Engineer: What surface of the target, an RCK C-terminal domain-containing protein from unclassified Hydrotalea, does this 89-residue minibinder cover?

The target is: MATIVSKPDVVAFIDYLTGHEDESMNIESVGYEQLPAAIRNSTLQQIMDWQKTGVNCIGIKQKNGRFLINPPENTVISDGMKLIILGSKQQIHKMKLNLG

The starting design is: HDAAEDAEIERDIRRLAPPLQKIVRLMGRIIPNKVEEQPDDEKLAENLEFIIETAEAAAEYLGYSAADRRAVRRTLEKIRRRALRRRHQ

Predicted starting complex, target first:
Amino acid sequence: MATIVSKPDVVAFIDYLTGHEDESMNIESVGYEQLPAAIRNSTLQQIMDWQKTGVNCIGIKQKNGRFLINPPENTVISDGMKLIILGSKQQIHKMKLNLG
Amino acid sequence: HDAAEDAEIERDIRRLAPPLQKIVRLMGRIIPNKVEEQPDDEKLAENLEFIIETAEAAAEYLGYSAADRRAVRRTLEKIRRRALRRRHQ
Repeated sequence: MATIVSKPDVVAFIDYLTGHEDESMNIESVGYEQLPAAIRNSTLQQIMDWQKTGVNCIGIKQKNGRFLINPPENTVISDGMKLIILGSKQQIHKMKLNLG
Repeated sequence: HDAAEDAEIERDIRRLAPPLQKIVRLMGRIIPNKVEEQPDDEKLAENLEFIIETAEAAAEYLGYSAADRRAVRRTLEKIRRRALRRRHQ
């Protein structure tokens, strides 16, 4: 899949927002430095597979402050980046415990 | 004055395209929760700005114009102001 020009999951992104418009949804940032050293510089897919809490990463805030929404799953998460995490309060709590 | 602010925000939301209305309503539910959760004013301000920036980026990702993105931001700034004011009540 052409990762830079792809807009996959626009439908999935909208469906996620509409399906989770209830009281429990929350957005958090997870910085590179909050990731355990063993999974730093991993791809987005590897990090999401590792933490398996049901949260979604809807984008990345880059070091220069620019936001990339729905980036390719093979995007490498490197120093200065922040993950934009959307999930229920409970899912985010579990994620934070995993980050330890 | 609260009722007038609520009505103004609702009008602003209803003028947005439907996908942007959904984004703003979602963020509008999240913002008060952040205000309740974070006692540190600097961290709270950072968290709320992050939410607003995320909404703008989502609108841009969905292909909306700069004018639409500005409307999203203005609406969320009003929601932020309302939430912060209610914290002091």

Analyst: The binder's second and third helices lie across a hydrophobic patch. The target contributes V10, F13, I14 and L17 from a helix, and M25, I27, F67, I69 and I84 from strands, with charged E21, E28 and K61 nearby. All structures and binding outcomes here come from computation, not experiment.

Engineer: What does M27→E in the binder's second helix do?

Analyst: It is predicted to bind far worse, with no reliable placement on the target. The methionine rests against target I27, so the likely cost is putting a carboxylate, which needs water or polar partners, against a hydrocarbon side chain.

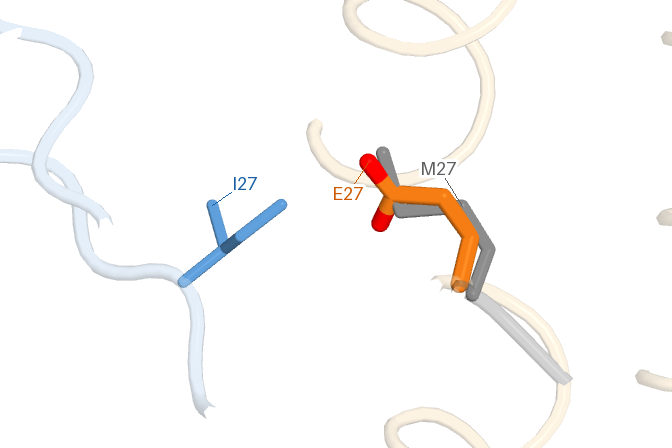
M27→E overlaid on the earlier pose near target I27, with the old side chain gray, the new one orange and target residues blue. Here and below, any dashes link polar atoms that lie close in one sampled model; a bond that most other predictions lack is treated as absent in the text.

Engineer: Back on the starting design, what about E37→Y with E53→D?

Analyst: The pair is predicted to bind far worse, and its pose is uncertain. Binder E37 originally forms a salt bridge with target K89, while binder E53 pairs with target K61 and lies against F67. Tyrosine removes one charge and aspartate shortens the other's reach, but their effects can't be separated.

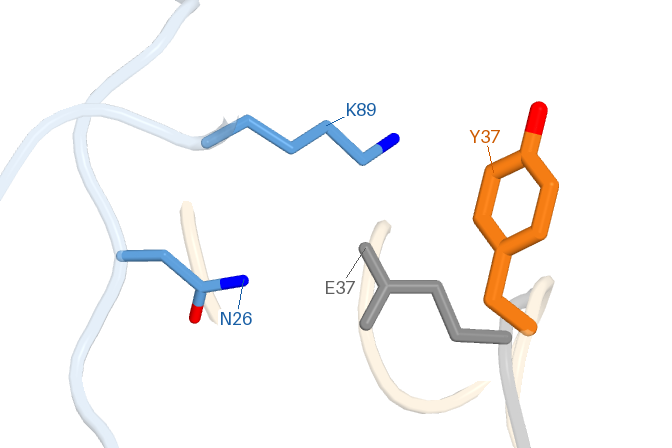
E37→Y overlaid on the earlier pose, with target N26 and K89.

Engineer: And I30→R together with Y61→M?

Analyst: Predicted binding is far worse, with no dependable pose. Binder I30 sits on target M25, N26 and I27, plausibly an awkward spot for a long, charged arginine. Binder Y61, in the third helix, covers target V10 and I69 and hydrogen-bonds to N70, which methionine could hardly replicate. Either change could be responsible.

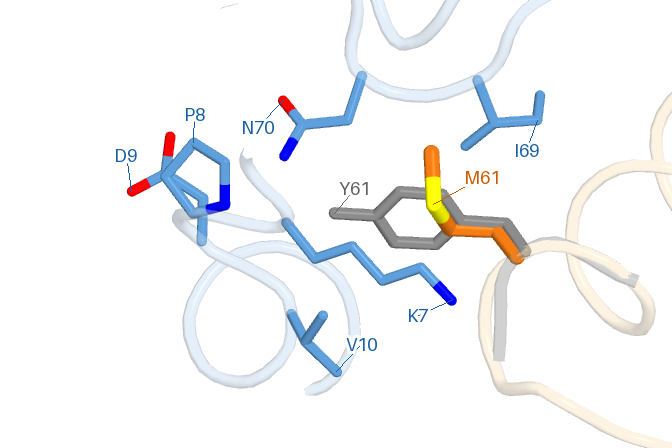
Y61→M overlaid on the earlier pose, with target V10, I69 and N70.

Engineer: How does a design with I30→N, F50→I and A58→R fare?

Analyst: It is predicted to bind far worse and finds no convincing position. Binder F50, in the third helix, spans target I27, S29, K61, F67 and I84, and binder A58 touches target F13. Polar asparagine and charged arginine may both be poor replacements for nonpolar contacts, so this says little about isoleucine at 50.

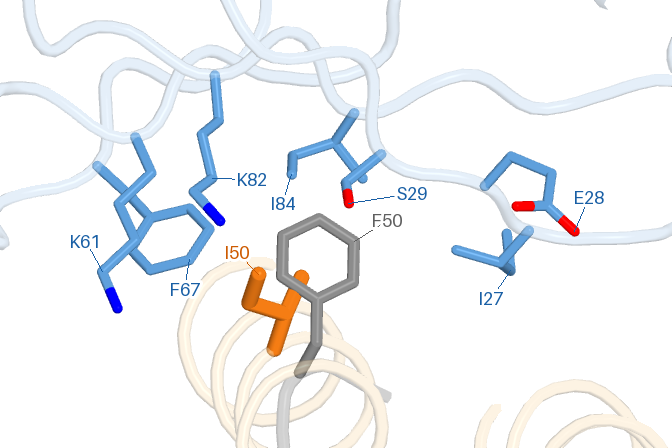
F50→I, with target I27, S29, K61, F67 and I84.

Engineer: What happens with R29→E alone?

Analyst: The design is predicted to bind far worse, leaving no trustworthy pose. The arginine, in the second helix, lies along target E21 and hydrogen-bonds to its backbone. Glutamate cannot donate that bond, and it probably also repels the acidic target loop of E21, D22 and E23.

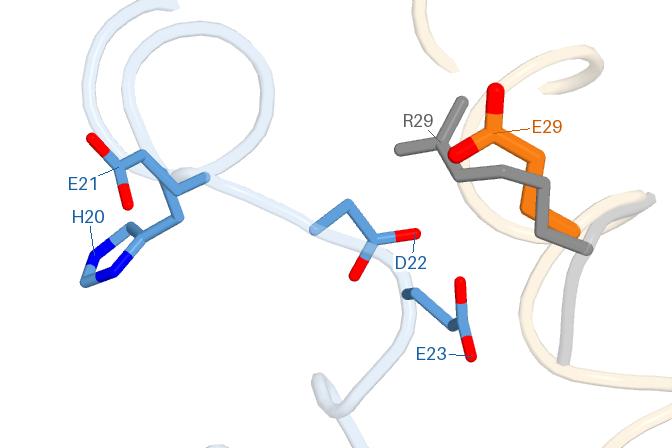
R29→E beside target H20, E21, D22 and E23.

Engineer: What about L26→V with L62→R?

Analyst: These are predicted to bind far worse, and the placement is unresolved. Binder L26 contacts target L17 and M25, and binder L62 contacts target V10 and I14. Valine may fall short of its partners, or arginine may bring charge too near the hydrophobic helix face.

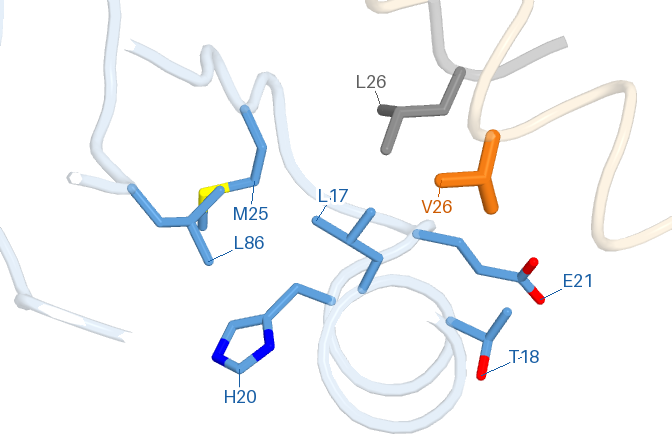
L26→V, with target L17, T18, M25 and L86.

Engineer: What comes of F50→L with A58→L?

Analyst: This pair is predicted to bind better, and it becomes the best design so far. Binder L50 meets target E28 and S29, a narrower footprint than the phenylalanine's, while position 58 trades target F13 for I69. Binder K22 also gains contact with target D15, and binder R29 bonds to the backbone of target L17. Moving bulk along the third helix may seat the binder better, though neither substitution earns the credit alone.

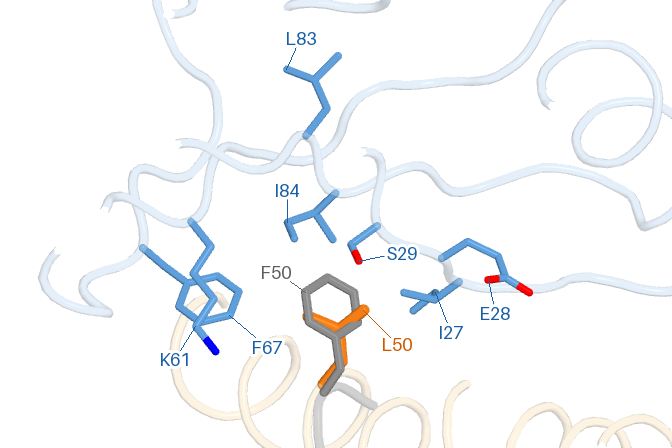
F50→L, with target I27, E28, S29, F67 and I84.

Engineer: With both leucines kept, what do R29→K and E53→M do?

Analyst: The result is predicted to bind far worse. Lysine forms a salt bridge with target E21 but lacks the arginine's hydrogen bonds to the backbone of target L17 and T18. Methionine stays against target F67 but gives up the salt bridge to K61. The new ion pair apparently cannot offset those losses.

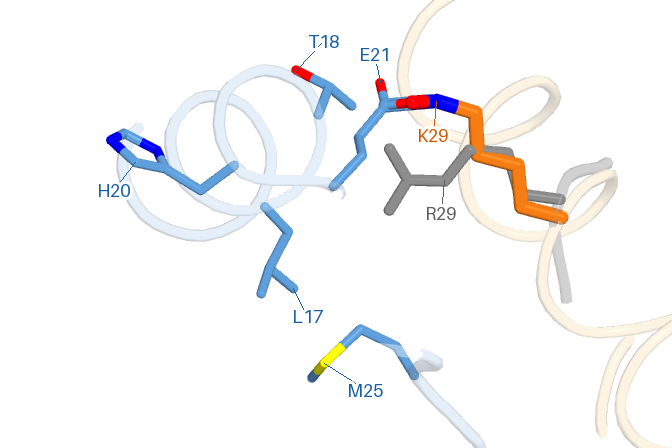
R29→K, with target L17, T18 and E21.

Engineer: And N47→E, in the third helix?

Analyst: It is predicted to bind about the same, so it isn't carried forward. The asparagine only grazes target E28, and glutamate puts a like charge near it. Perhaps this peripheral position is exposed enough for water to screen the repulsion.

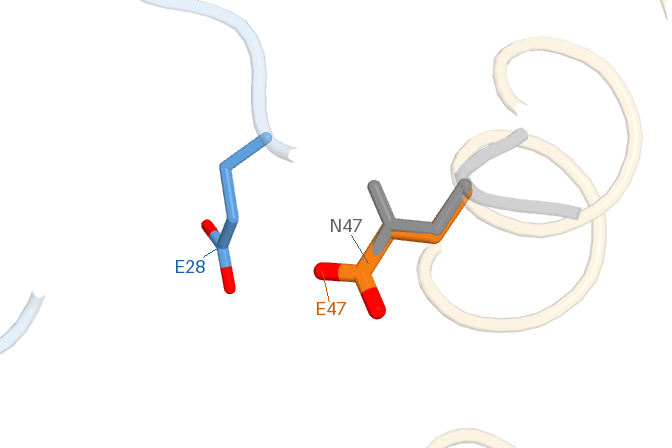
N47→E next to target E28.

Engineer: How about R29→G, K34→L and L58→T together?

Analyst: That design is predicted to bind far worse. Glycine keeps no stable contact with the target. Leucine at 34, in the second helix, loses the lysine's salt bridge to target E28 and its hydrogen bond to the backbone of I27. Threonine only brushes target I14 and I69. Binder M27 and I30 also lose their hold on target I27, so the damage looks widespread.

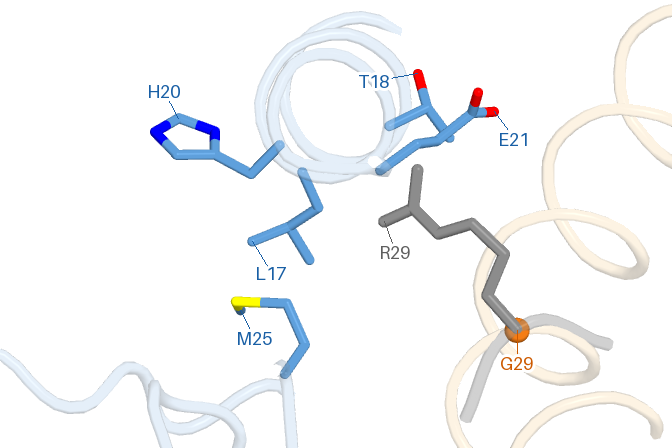
R29→G, with target L17, T18 and E21.

Engineer: What if K34→L comes with E37→K instead?

Analyst: It too is predicted to bind far worse. Leucine again forfeits both of the lysine's polar links and scarcely reaches target N26. At binder position 37, a salt bridge with target K89 turns into a meeting of positive charges. Both changes plausibly spoil the charge matching at this edge.

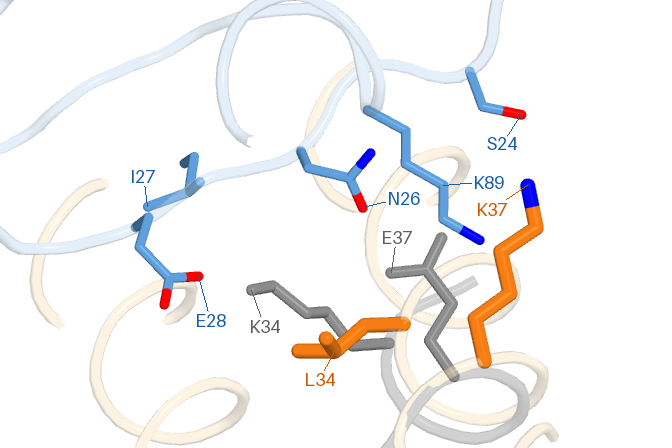
E37→K and K34→L, with target N26, I27, E28 and K89.

Engineer: What does L58→G do by itself?

Analyst: It is predicted to bind far worse. Leucine nestles against target I69, whereas glycine makes only glancing contact with I69 and F13. Binder K22 also loses its salt bridge to target D15. Removing the side chain probably leaves a gap, and glycine tends to loosen a helix too.

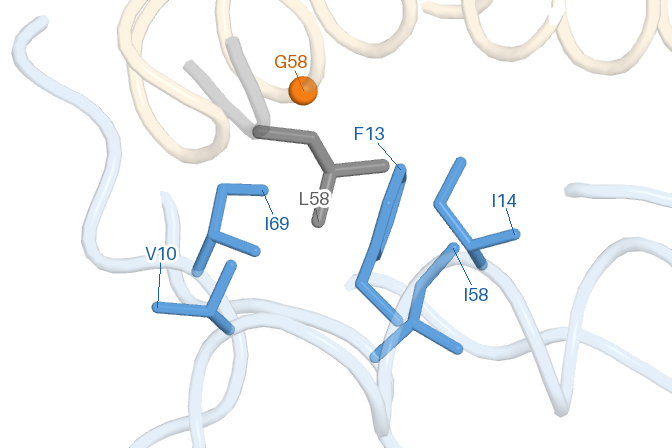
L58→G, with target F13, I14 and I69.

Engineer: And the combination of K22→F, E37→K and Y61→F?

Analyst: Binding is predicted to be far worse, without a credible pose. Binder K22 and E37 have salt bridges to target D15 and K89, and the hydroxyl-bearing Y61 hydrogen-bonds to target N70 and the backbone of K7. None of the replacements suits those partners, but no single culprit can be named.

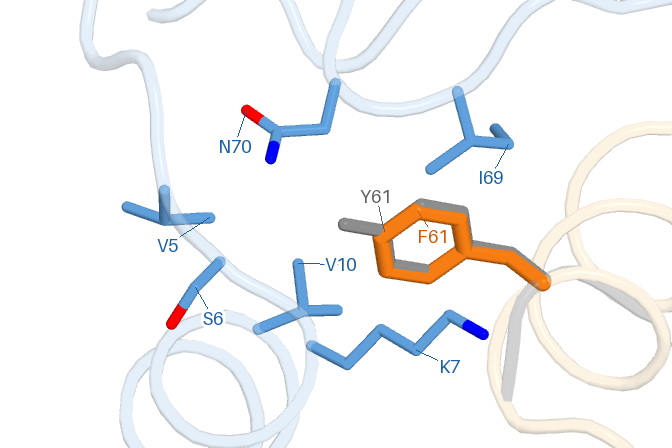
Y61→F overlaid on the earlier pose, with target K7, V10, I69 and N70.

Engineer: What about L26→F, I30→V and L62→A?

Analyst: The trio is predicted to bind better and is now the best design so far. Position 26 shifts from target L17 to T18 and L86. Valine keeps target I27 and exchanges M25 for N26, while alanine only skims the target helix. Binder N33 gains hydrogen bonds to the backbone of target E23 and M25. One larger side chain and two smaller ones may let the binder settle differently, though their shares are unknown.

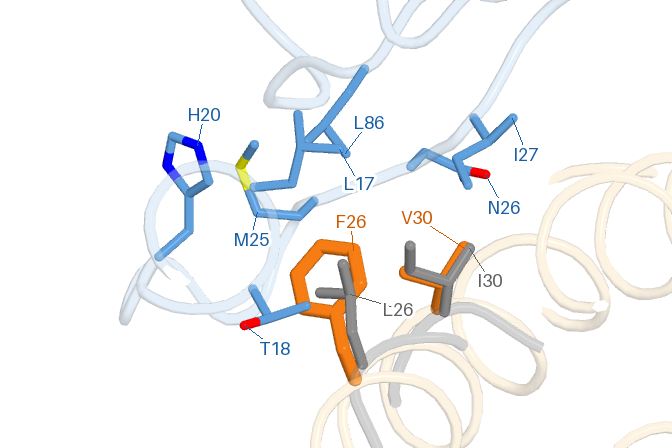
I30→V and L26→F, with target L17, T18, N26, I27 and L86.

Engineer: Building on that, how do N33→I, E53→D and Y61→F fare?

Analyst: They are predicted to bind worse. Isoleucine touches target S24 but cannot make the asparagine's backbone hydrogen bonds. Aspartate stays by target F67 and loses the salt bridge to K61. Phenylalanine retains target V10 and I69 but loses F13 and the bond to N70. Each gives up a polar link, which may explain the decline.

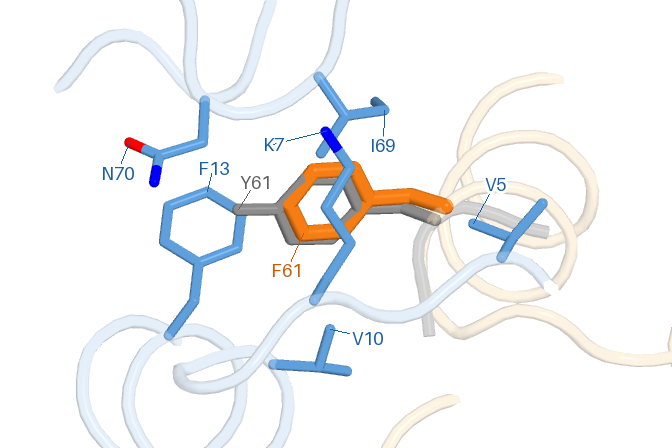
Y61→F, with target V10, F13, I69 and N70.

Engineer: What does F26→M do on its own?

Analyst: Methionine is predicted to bind better, making this the best design so far. It keeps target T18 and L86 and adds L17, the residue the original leucine touched. A long, flexible chain seems to fit among them better than a rigid ring. Binder K22 also gains contact with target T18, and binder L58 with target I14.

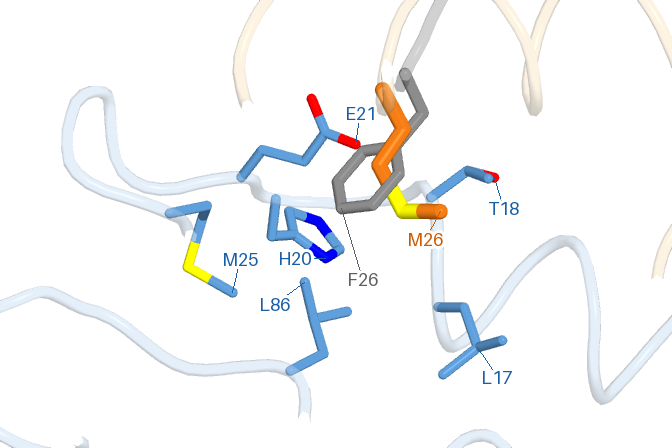
F26→M, with target L17, T18 and L86.

Engineer: And K22→N, in the second helix?

Analyst: That substitution is predicted to bind far worse. Lysine forms a salt bridge with target D15 and lies along T18, while asparagine offers just a hydrogen bond to D15. Both charge and length probably matter. Farther away, binder L58 loses target I58 and binder Y61 loses target F13, hinting at a broader shift.

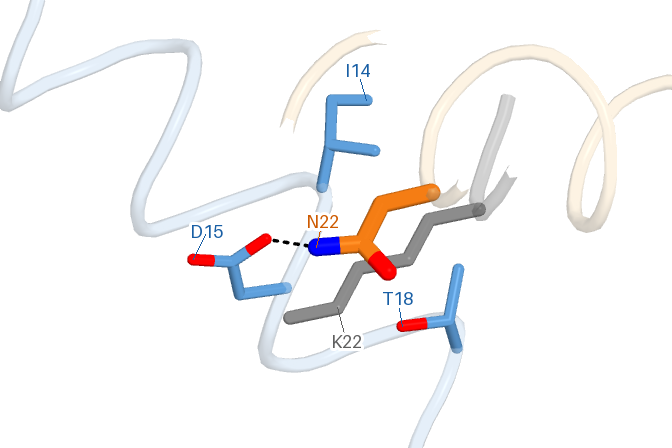
K22→N, with target I14, D15 and T18.

Engineer: Which design comes out best overall?

Analyst: The one carrying F50→L, A58→L, I30→V, L62→A and methionine at 26. It is predicted to bind far better than the starting design, with a confidently modelled interface.

Its sequence is: HDAAEDAEIERDIRRLAPPLQKIVRMMGRVIPNKVEEQPDDEKLAENLELIIETAEALAEYAGYSAADRRAVRRTLEKIRRRALRRRHQ

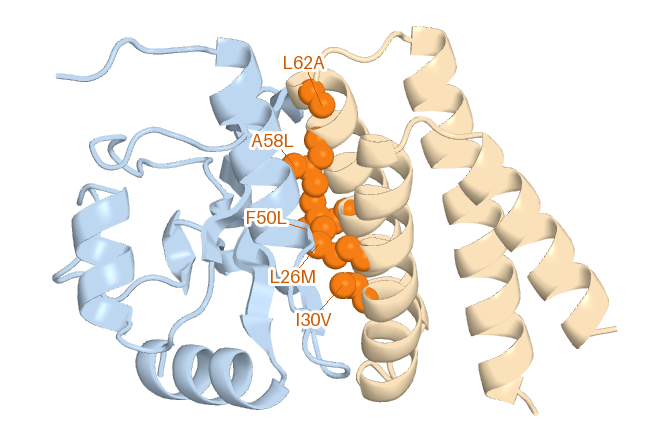
The final complex, with the target pale blue, the binder pale orange and side chains that differ from the start as orange spheres.

Engineer: So what does this target want from a binder?

Analyst: The predictions favor a nonpolar center of well-fitted side chains. That means flexible binder M26 against target L17, T18 and L86, binder M27 and V30 over target I27, binder L50 by target F67 and I84, and binder L58 against target I14, I58 and I69. Small alanine suffices at 62.

Around that center, they favor matched polar partners. Binder K22, R29, K34 and E53 pair with target D15, E21, E28 and K61, respectively. Binder N33 bonds to the target backbone, and binder Y61 combines a ring over target V10 and I69 with a bond to N70. Single substitutions give the firmest evidence for positions 22, 26, 27, 29 and 58, while the others rest on combined changes. The predictions argue against an acidic residue at 27 or 29, glycine at 58, and a short, neutral replacement for the lysine at 22.